# Sequence changes in a minibinder against ATP synthase subunit delta

The target is ATP synthase subunit delta from Veillonella montpellierensis.

Target sequence: MGVRIVADKYSEAMLELAQESNTLAQLEEELTYVQDVMKDHAELTMVLTHPVMENHVKIELIDKIFSQAISTMALNFMKVMIQRNRASYMREAIQGFITKARELRNIVEADVFVTEPLSEAAKEKLLAKLQATLQKEVILNVTIHPHIMGGMIIQIGDKRIDASVARRLEELEKTLHNAGSTQIGVNG

Starting binder sequence: DDKEEIKEELRKNNSGNKGFKKRRKDRKEEIRERIKKVIHELASKALDQLKEEAKGKDGGDKEKLQELLQEVLDLKMQLEAIAAEPAEEIEKEQ

Predicted starting complex, target first:
């Protein structure tokens, strides 16, 4: 049986529990930390997968290393894999959880190309509008490209939105101020 | 490995709260030293347990425990060699 197939069963089980308990963001952050520590310290994997070490020793190891830094729920994810003799799948299962959790959190990046720097107020309004329109958490990456036509281009994945000049931003501001959103004509 | 069995086991083990945990910003160097200390302690403890078990055994059981003892000694030496190397780089970055 392939490593990914076994590891995915653990990742998916944990993902479902994280959704049920509304801890998805917290567990993603915690398991990213565990992943980073394991990457930086190969001796952890060496002990966790070593056939001479009993499972209770492996569990004591991760307790002593991680218990003060991560939640019991994240610790138990690792402990269950050790107890079921699946420690060799642990790194893949952690990676699979992180990947799936990011997809479920509906996090998208929006690359925003502008001719001039955005004020912080304009940036906040743009972020709020994009999140409301997309129904997703948005991370803005603003880059100044003085030579673009139209003043602003927003790229999300493969889709490109050509938001025109400052006047349309002013119209958006007025619309939001009046407490009733009118869809921006270029916000497809 | 059945996903529903795994999920049930995870749910059973999560009887505690899902409270937030504070993480210290500079734990990277503390984690390194904690890992070195914990691995040393656990390997030494496993060696001591195997030695005590060997004292009470004869014949084939004793030979098997001695093989396990040698494997744990070899592992401990490998782990100590790995742990010894990062400290010098840390001193140069101060």
């Amino acid at each position: 049986m392939g490593v990914r197939i076994v590891a995915d069963k653990y990742s998916e089980a944990m993902l479902e529990l994280a959704q049920e308990s509304n801890t998805l963001a917290q567990l993603e952050e915690e398991l990213t930390y565990v992943q980073d520590v394991m990457k930086d310290h190969a001796e952890l994997t060496m002990v966790l997968t070593h056939p001479v070490m009993e499972n209770h020793v492996k569990i004591e190891l991760i307790d002593k290393i991680f218990s003060q830094a991560i939640s019991t729920m994240a610790l138990n994810f690792m402990k269950v894999m050790i107890q079921r003799n699946r420690a060799s799948y642990m790194r893949e299962a952690i990676q699979g959880f992180i990947t799936k959790a990011r997809e479920l959190r509906n996090i998208v990046e929006a690359d925003v190309f502008v001719t001039e720097p955005l004020s912080e107020a304009a940036k906040e309004k743009l972020l709020a509008k994009l999140q409301a329109t997309l129904q997703k958490e948005v991370i803005l990456n603003v880059t100044i490209h003085p030579h673009i036509m139209g003043g602003m281009i927003i790229q999300i994945g493969d889709k490109r939105i050509d938001a025109s000049v400052a006047r349309r931003l002013e119209e958006l501001e007025k619309t939001l101020h009046n407490a009733g959103s009118t869809q921006i004509g270029v916000n497809g | 490995d059945d996903k529903e069995e795994i999920k049930e086991e995870l749910r059973k083990n999560n009887s505690g709260n899902k409270g937030f945990k504070k993480r210290r910003k500079d734990r990277k160097e503390e984690i390194r030293e904690r890992i070195k200390k914990v691995i040393h302690e656990l390997a030494s403890k496993a060696l001591d347990q195997l030695k005590e078990e060997a004292k009470g055994k004869d014949g084939g059981d004793k030979e098997k425990l001695q093989e396990l003892l040698q494997e744990v000694l070899d592992l401990k030496m490998q782990l100590e060699a790995i742990a010894a190397e990062p400290a010098e780089e840390i001193e140069k970055e101060q």

Structures and outcomes alike are computed by a predictive model, with nothing measured in the laboratory.

(1) Relative to the starting design, which is the first reference, K7E with R32L makes a far poorer predicted binder. Binder Lys7 forms salt bridges with target Glu16 and Glu20, while binder Arg32 rests against target His41. A glutamate facing two acids plausibly repels them, but the mutant cannot be placed reliably on the target, and neither change is isolated.

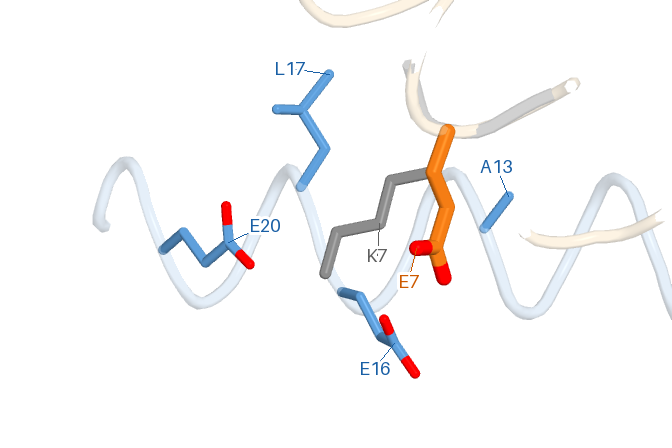
K7E beside target Ala13, Glu16, Leu17 and Glu20, with the old side chain gray, the new one orange and target residues blue. The close-ups each come from a single predicted structure, whose polar contacts are dashed; a bond that most other predictions lack is treated as absent in the text.

(2) Following R11H, K21S and V72Y, predicted binding is reduced. In the reference, binder Arg11 pairs with target Glu20, and binder Lys21 and Val72 touch target Gln68 and Val52, respectively. Tyrosine may be too bulky for the valine's place, although no dependable structure shows this.

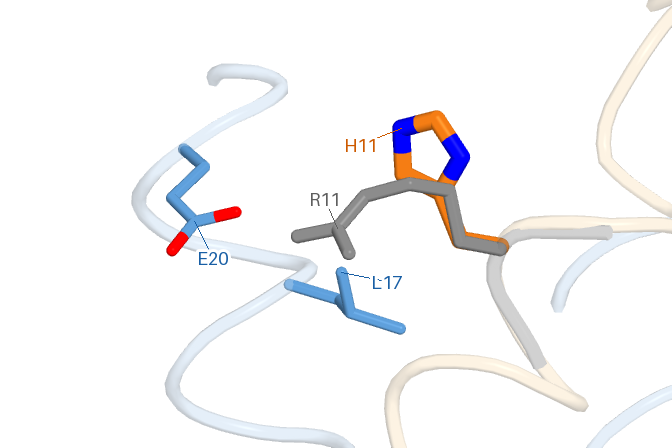
R11H beside target Leu17 and Glu20.

(3) For this binder, K3I, N13G and K18P together are predicted to be binding-neutral. Binder Ile3 gives up a salt bridge to target Glu16 but lies along target Lys9, Glu12 and Ala13. Binder Gly13 loses a backbone hydrogen bond to target Asn76 while binder Leu10 gains one, perhaps in compensation. Binder position 18 has little target contact either way. The reference stays.

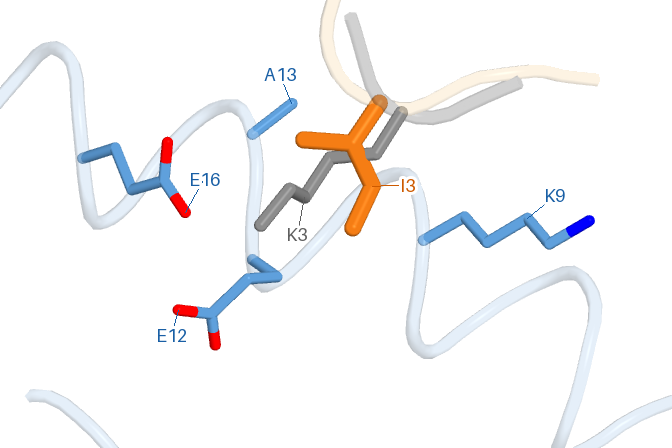
K3I beside target Lys9, Glu12, Ala13 and Glu16.

(4) Compared with the reference, E4Y with L75Y gives a much poorer modelled binder. Removing binder Glu4 from near target Glu16 should ease repulsion, so suspicion falls on binder Leu75, which nestles among target Met46, His50 and Met53. A larger, more polar ring may fit badly there, but the mutant's placement is too uncertain to tell.

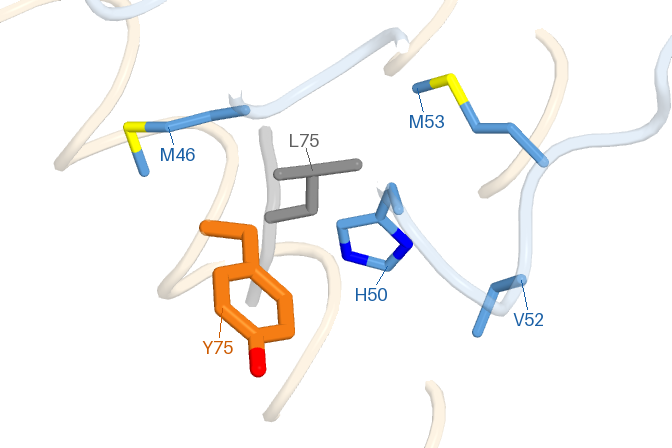
L75Y beside target Met46, His50, Val52 and Met53.

(5) After K45R and E71Q, computed binding is enhanced, and this mutant becomes the reference. Binder Arg45 keeps the salt bridge to target Glu60, despite lying near target Lys64, and binder Gln71 still touches target Val52. Elsewhere, binder Lys25 gains contact with target Tyr33. These small differences do not clearly explain the improvement.

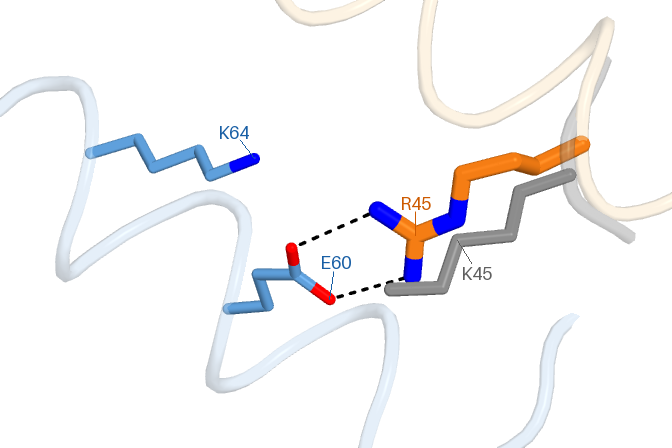
K45R beside target Glu60 and Lys64.

(6) The pair R11D and E41I is neutral for predicted binding and is not kept. Binder positions 11 and 41 lose their salt bridges to target Glu20 and Lys64, respectively, though the new aspartate still touches target Leu17. Both bridges appear dispensable, as solvent-exposed ion pairs often are.

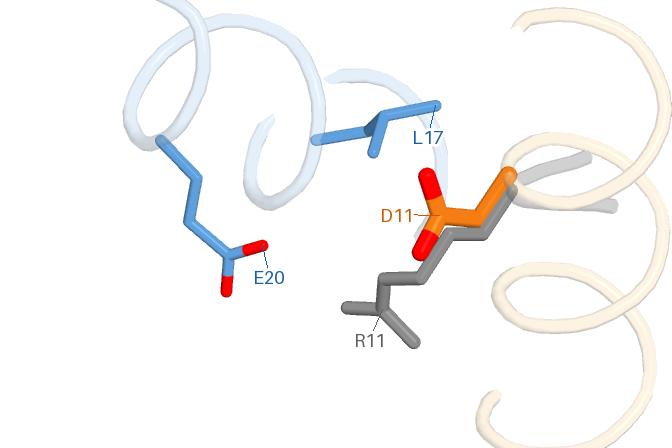
R11D beside target Leu17 and Glu20.

(7) Against the reference, K21S, R34Q and Q78L yield a poorer predicted binder. Binder Leu78 gains packing against target Met46 and Val47, but binder Ser21 loses target Ser71, and binder Gln34 only grazes target Ile65. Binder Val38 also loses that isoleucine, and binder Lys25 and Arg32 lose target Tyr33 and His41. Loosening along the loop and second helix may outweigh the gains, which include new contacts from binder Arg24.

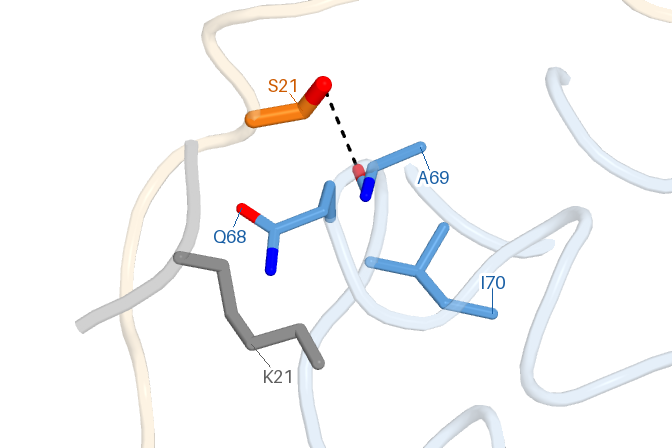
K21S beside target Gln68, Ala69 and Ile70, with the old binder laid onto the new pose.

(8) Following R45E and L79F, modelled binding is sharply reduced, and no reliable complex emerges. The first change turns the salt-bridge partner of target Glu60 into a like charge. The second puts a rigid ring where binder Leu79 fits against target Glu43, Met46 and Val47. Repulsion, crowding or both could be responsible.

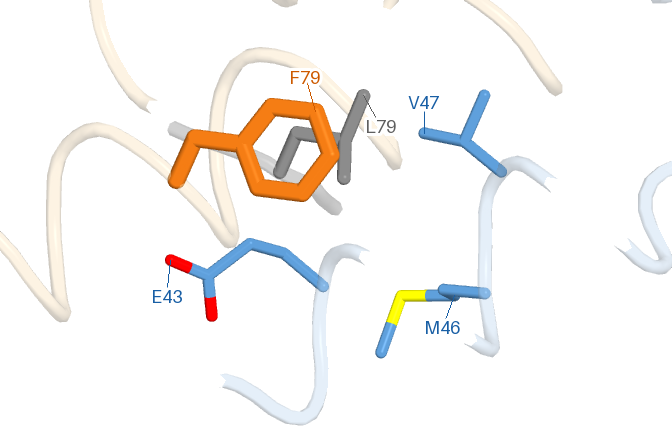
L79F beside target Glu43, Met46 and Val47.

(9) Together, K7N, N17L and R32Y are computed to be binding-neutral, leaving the reference in place. Binder Asn7 replaces two salt bridges with a hydrogen bond to target Glu16. Binder Leu17 loses target Thr72, while binder Tyr32 retains target His41. The first mutant's decline therefore probably reflects the residues introduced more than the loss of lysine and arginine.

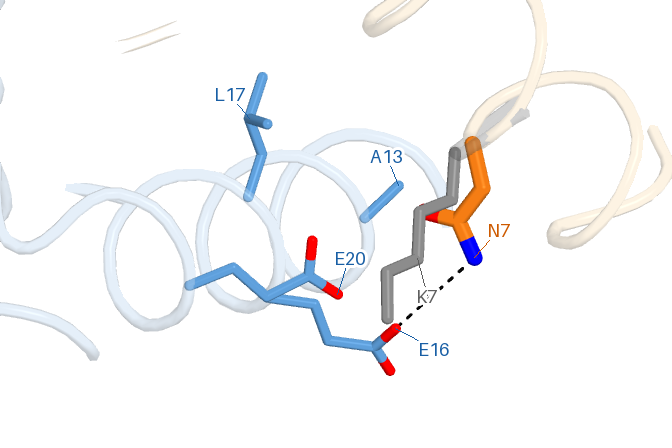
K7N beside target Ala13, Glu16, Leu17 and Glu20.

(10) Relative to the reference, R11Q, Q71M and I82P make an equivalent predicted binder and are not retained. Binder Gln11 keeps target Leu17 but loses target Glu20. Binder Met71 shifts from target Val52 to target Met46, Val47 and His50, possibly offsetting the contacts with target Glu43 and Met46 that binder Pro82 gives up.

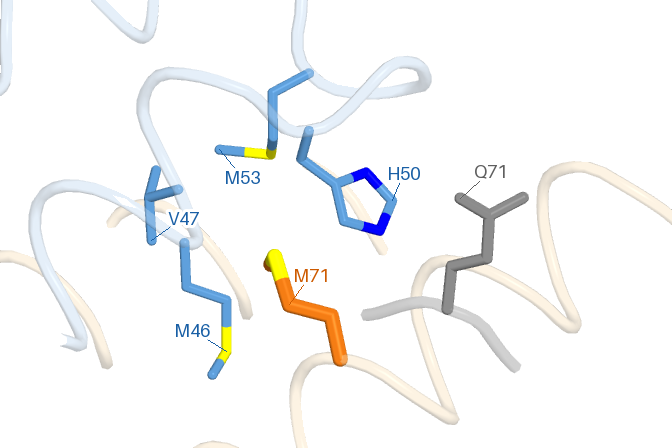
Q71M beside target Met46, Val47, His50 and Met53, with the old binder laid onto the new pose.

(11) After K3Q and R24L, expected binding is essentially unaltered, and the reference stands. Binder Gln3 hydrogen-bonds to target Glu16 in place of a salt bridge, again suggesting that this charge is optional. Binder Arg24 only brushes target Gln68 and Ala69, so leucine has little to lose there.

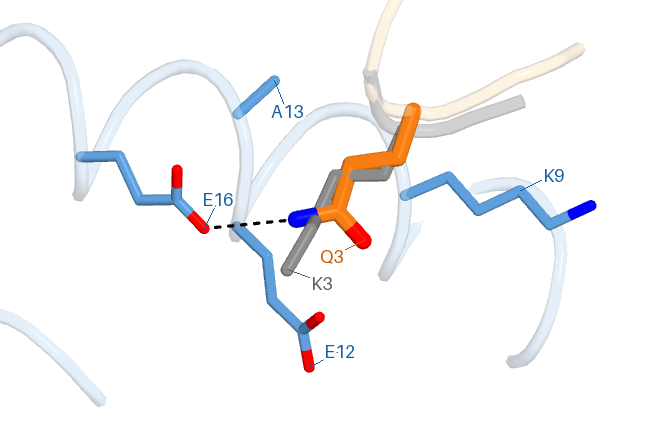
K3Q beside target Lys9, Glu12, Ala13 and Glu16.

(12) For this binder, K25Q, D26Y and P86R greatly help predicted binding, and all three enter the reference. Binder Gln25 keeps contact with target Tyr33, to which binder Tyr26 adds a backbone hydrogen bond. Nearby, binder Arg23 settles against target Ala69, Ile70 and Ser71. Where proline had no lasting contact, binder Arg86 forms a salt bridge with target Glu43 and a hydrogen bond to the backbone of target Asp40. A better-seated loop, the new polar anchor or both may account for the gain.

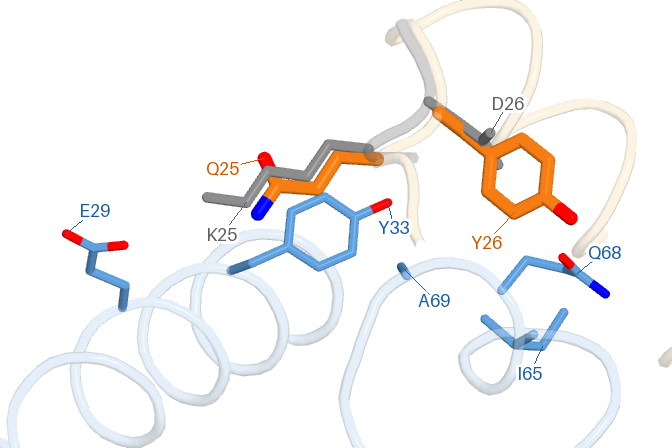
K25Q and D26Y beside target Glu29, Tyr33, Ile65, Gln68 and Ala69.

(13) Compared with this reference, Q25W, L42H and I82N produce a far poorer modelled binder. Binder Trp25 adds contacts with target Glu29 and Ala69. However, binder Leu42 sits against target Val57, Glu60 and Leu61, and histidine keeps only the valine while reaching target Met53. Binder Asn82 loses target Glu43 and scarcely reaches target Met46. Polar replacements at these packing sites plausibly cost more than tryptophan supplies. Since the tenth mutant tolerates losing binder Ile82, L42H is the stronger suspect.

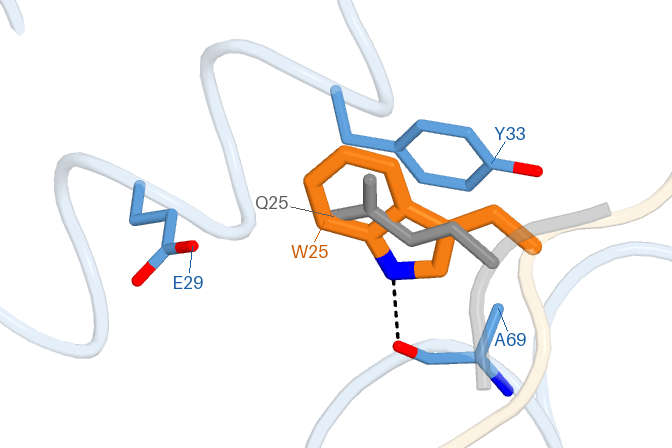
Q25W beside target Glu29, Tyr33 and Ala69.

(14) Following N17L, Q25L and R86Q, predicted binding is about the same, and none is carried forward. Binder Leu17 gains target Thr72, and binder Leu25 touches target Ala69 as well as Tyr33. Binder Gln86 loses the bond to target Asp40 but hydrogen-bonds to target Glu43, so a positive charge seems unnecessary in this combination.

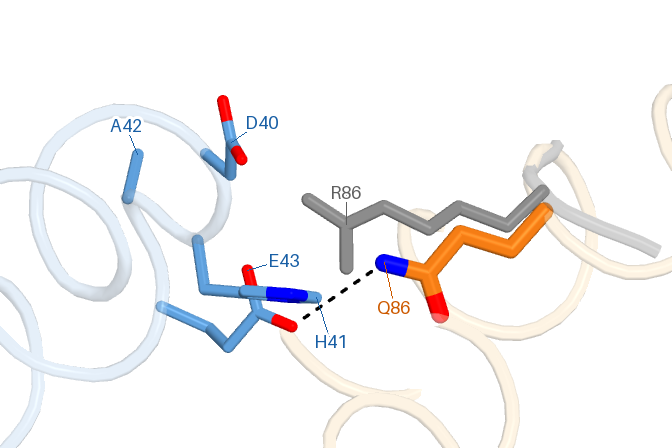
R86Q beside target Asp40, His41, Ala42 and Glu43.

(15) The combination of D2Y, K7V and I31L is modelled as binding-neutral and is not adopted. Binder Val7 loses both salt bridges yet stays against target Ala13 and Glu16, and binder Arg11 picks up a bridge to that glutamate. Binder Leu31 preserves contact with target Val37, while binder Tyr2 finds no stable partner.

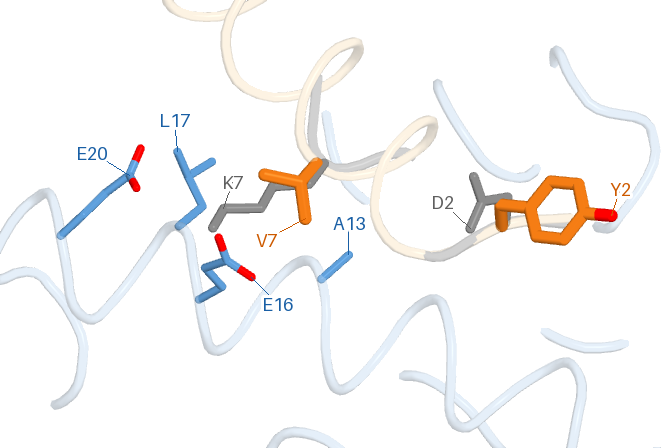
K7V and D2Y, shown with target Ala13, Glu16, Leu17 and Glu20.

(16) Relative to the reference, K3I, E5A and L75Y make a far poorer predicted binder. Binder Ile3 and Ala5 lose salt bridges to target Glu16 and Arg84, respectively. Binder Tyr75 loses target Met53, and binder Leu10, Ile39 and Leu79 lose target Phe77, Leu44 and Val47, respectively. K3I is tolerated in the third mutant, whereas both mutants carrying L75Y fall steeply. This points to tyrosine disturbing the hydrophobic packing, although E5A may contribute.

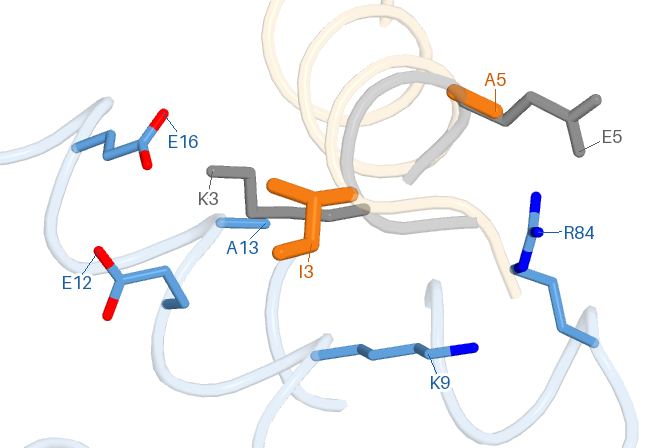
K3I and E5A, shown with target Lys9, Glu12, Ala13, Glu16 and Arg84.

The best design is the twelfth mutant, which carries K25Q, D26Y, K45R, E71Q and P86R and is predicted to bind far better than the start.

Final binder sequence: DDKEEIKEELRKNNSGNKGFKKRRQYRKEEIRERIKKVIHELASRALDQLKEEAKGKDGGDKEKLQELLQQVLDLKMQLEAIAAERAEEIEKEQ

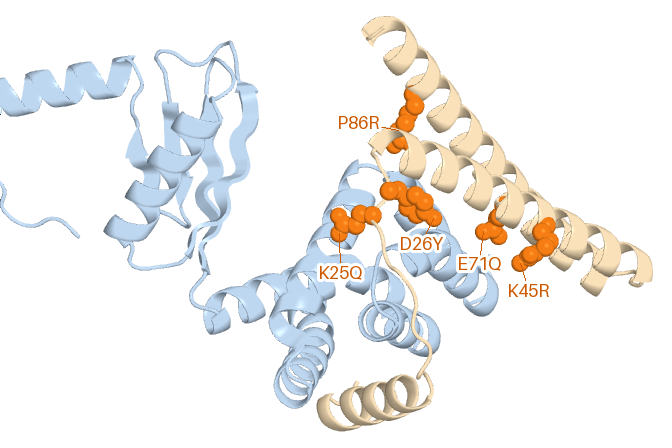
The final complex, with the target pale blue, the binder pale orange and side chains that differ from the start as orange spheres.

The predictions favor aliphatic side chains at binder positions 35, 38, 39, 42, 72, 75 and 79, covering the target surface around Leu44, Met46, Val47, Val52, Met53, Val57, Leu61 and Ile65. Binder Ile6 and Leu10 cover a second patch around target Tyr10, Met14, Leu17 and Phe77. Of these binder positions, only 42, 72, 75 and 79 are varied, so the case for the others rests on contacts alone.

Around these patches, the predictions favor arginine at binder position 45 facing target Glu60, a hydrogen-bond donor at binder position 86 facing target Glu43, and a loop seated against target Tyr33 and Ala69 to Ser71. Binder Asp1, Glu5 and Glu9 complement target Arg84, while the positive charges at binder positions 3, 7 and 11 appear individually replaceable. The predictions disfavor aromatic or polar replacements in the aliphatic patch and glutamate at binder positions 7 and 45, with the caution that every change is assessed alongside others.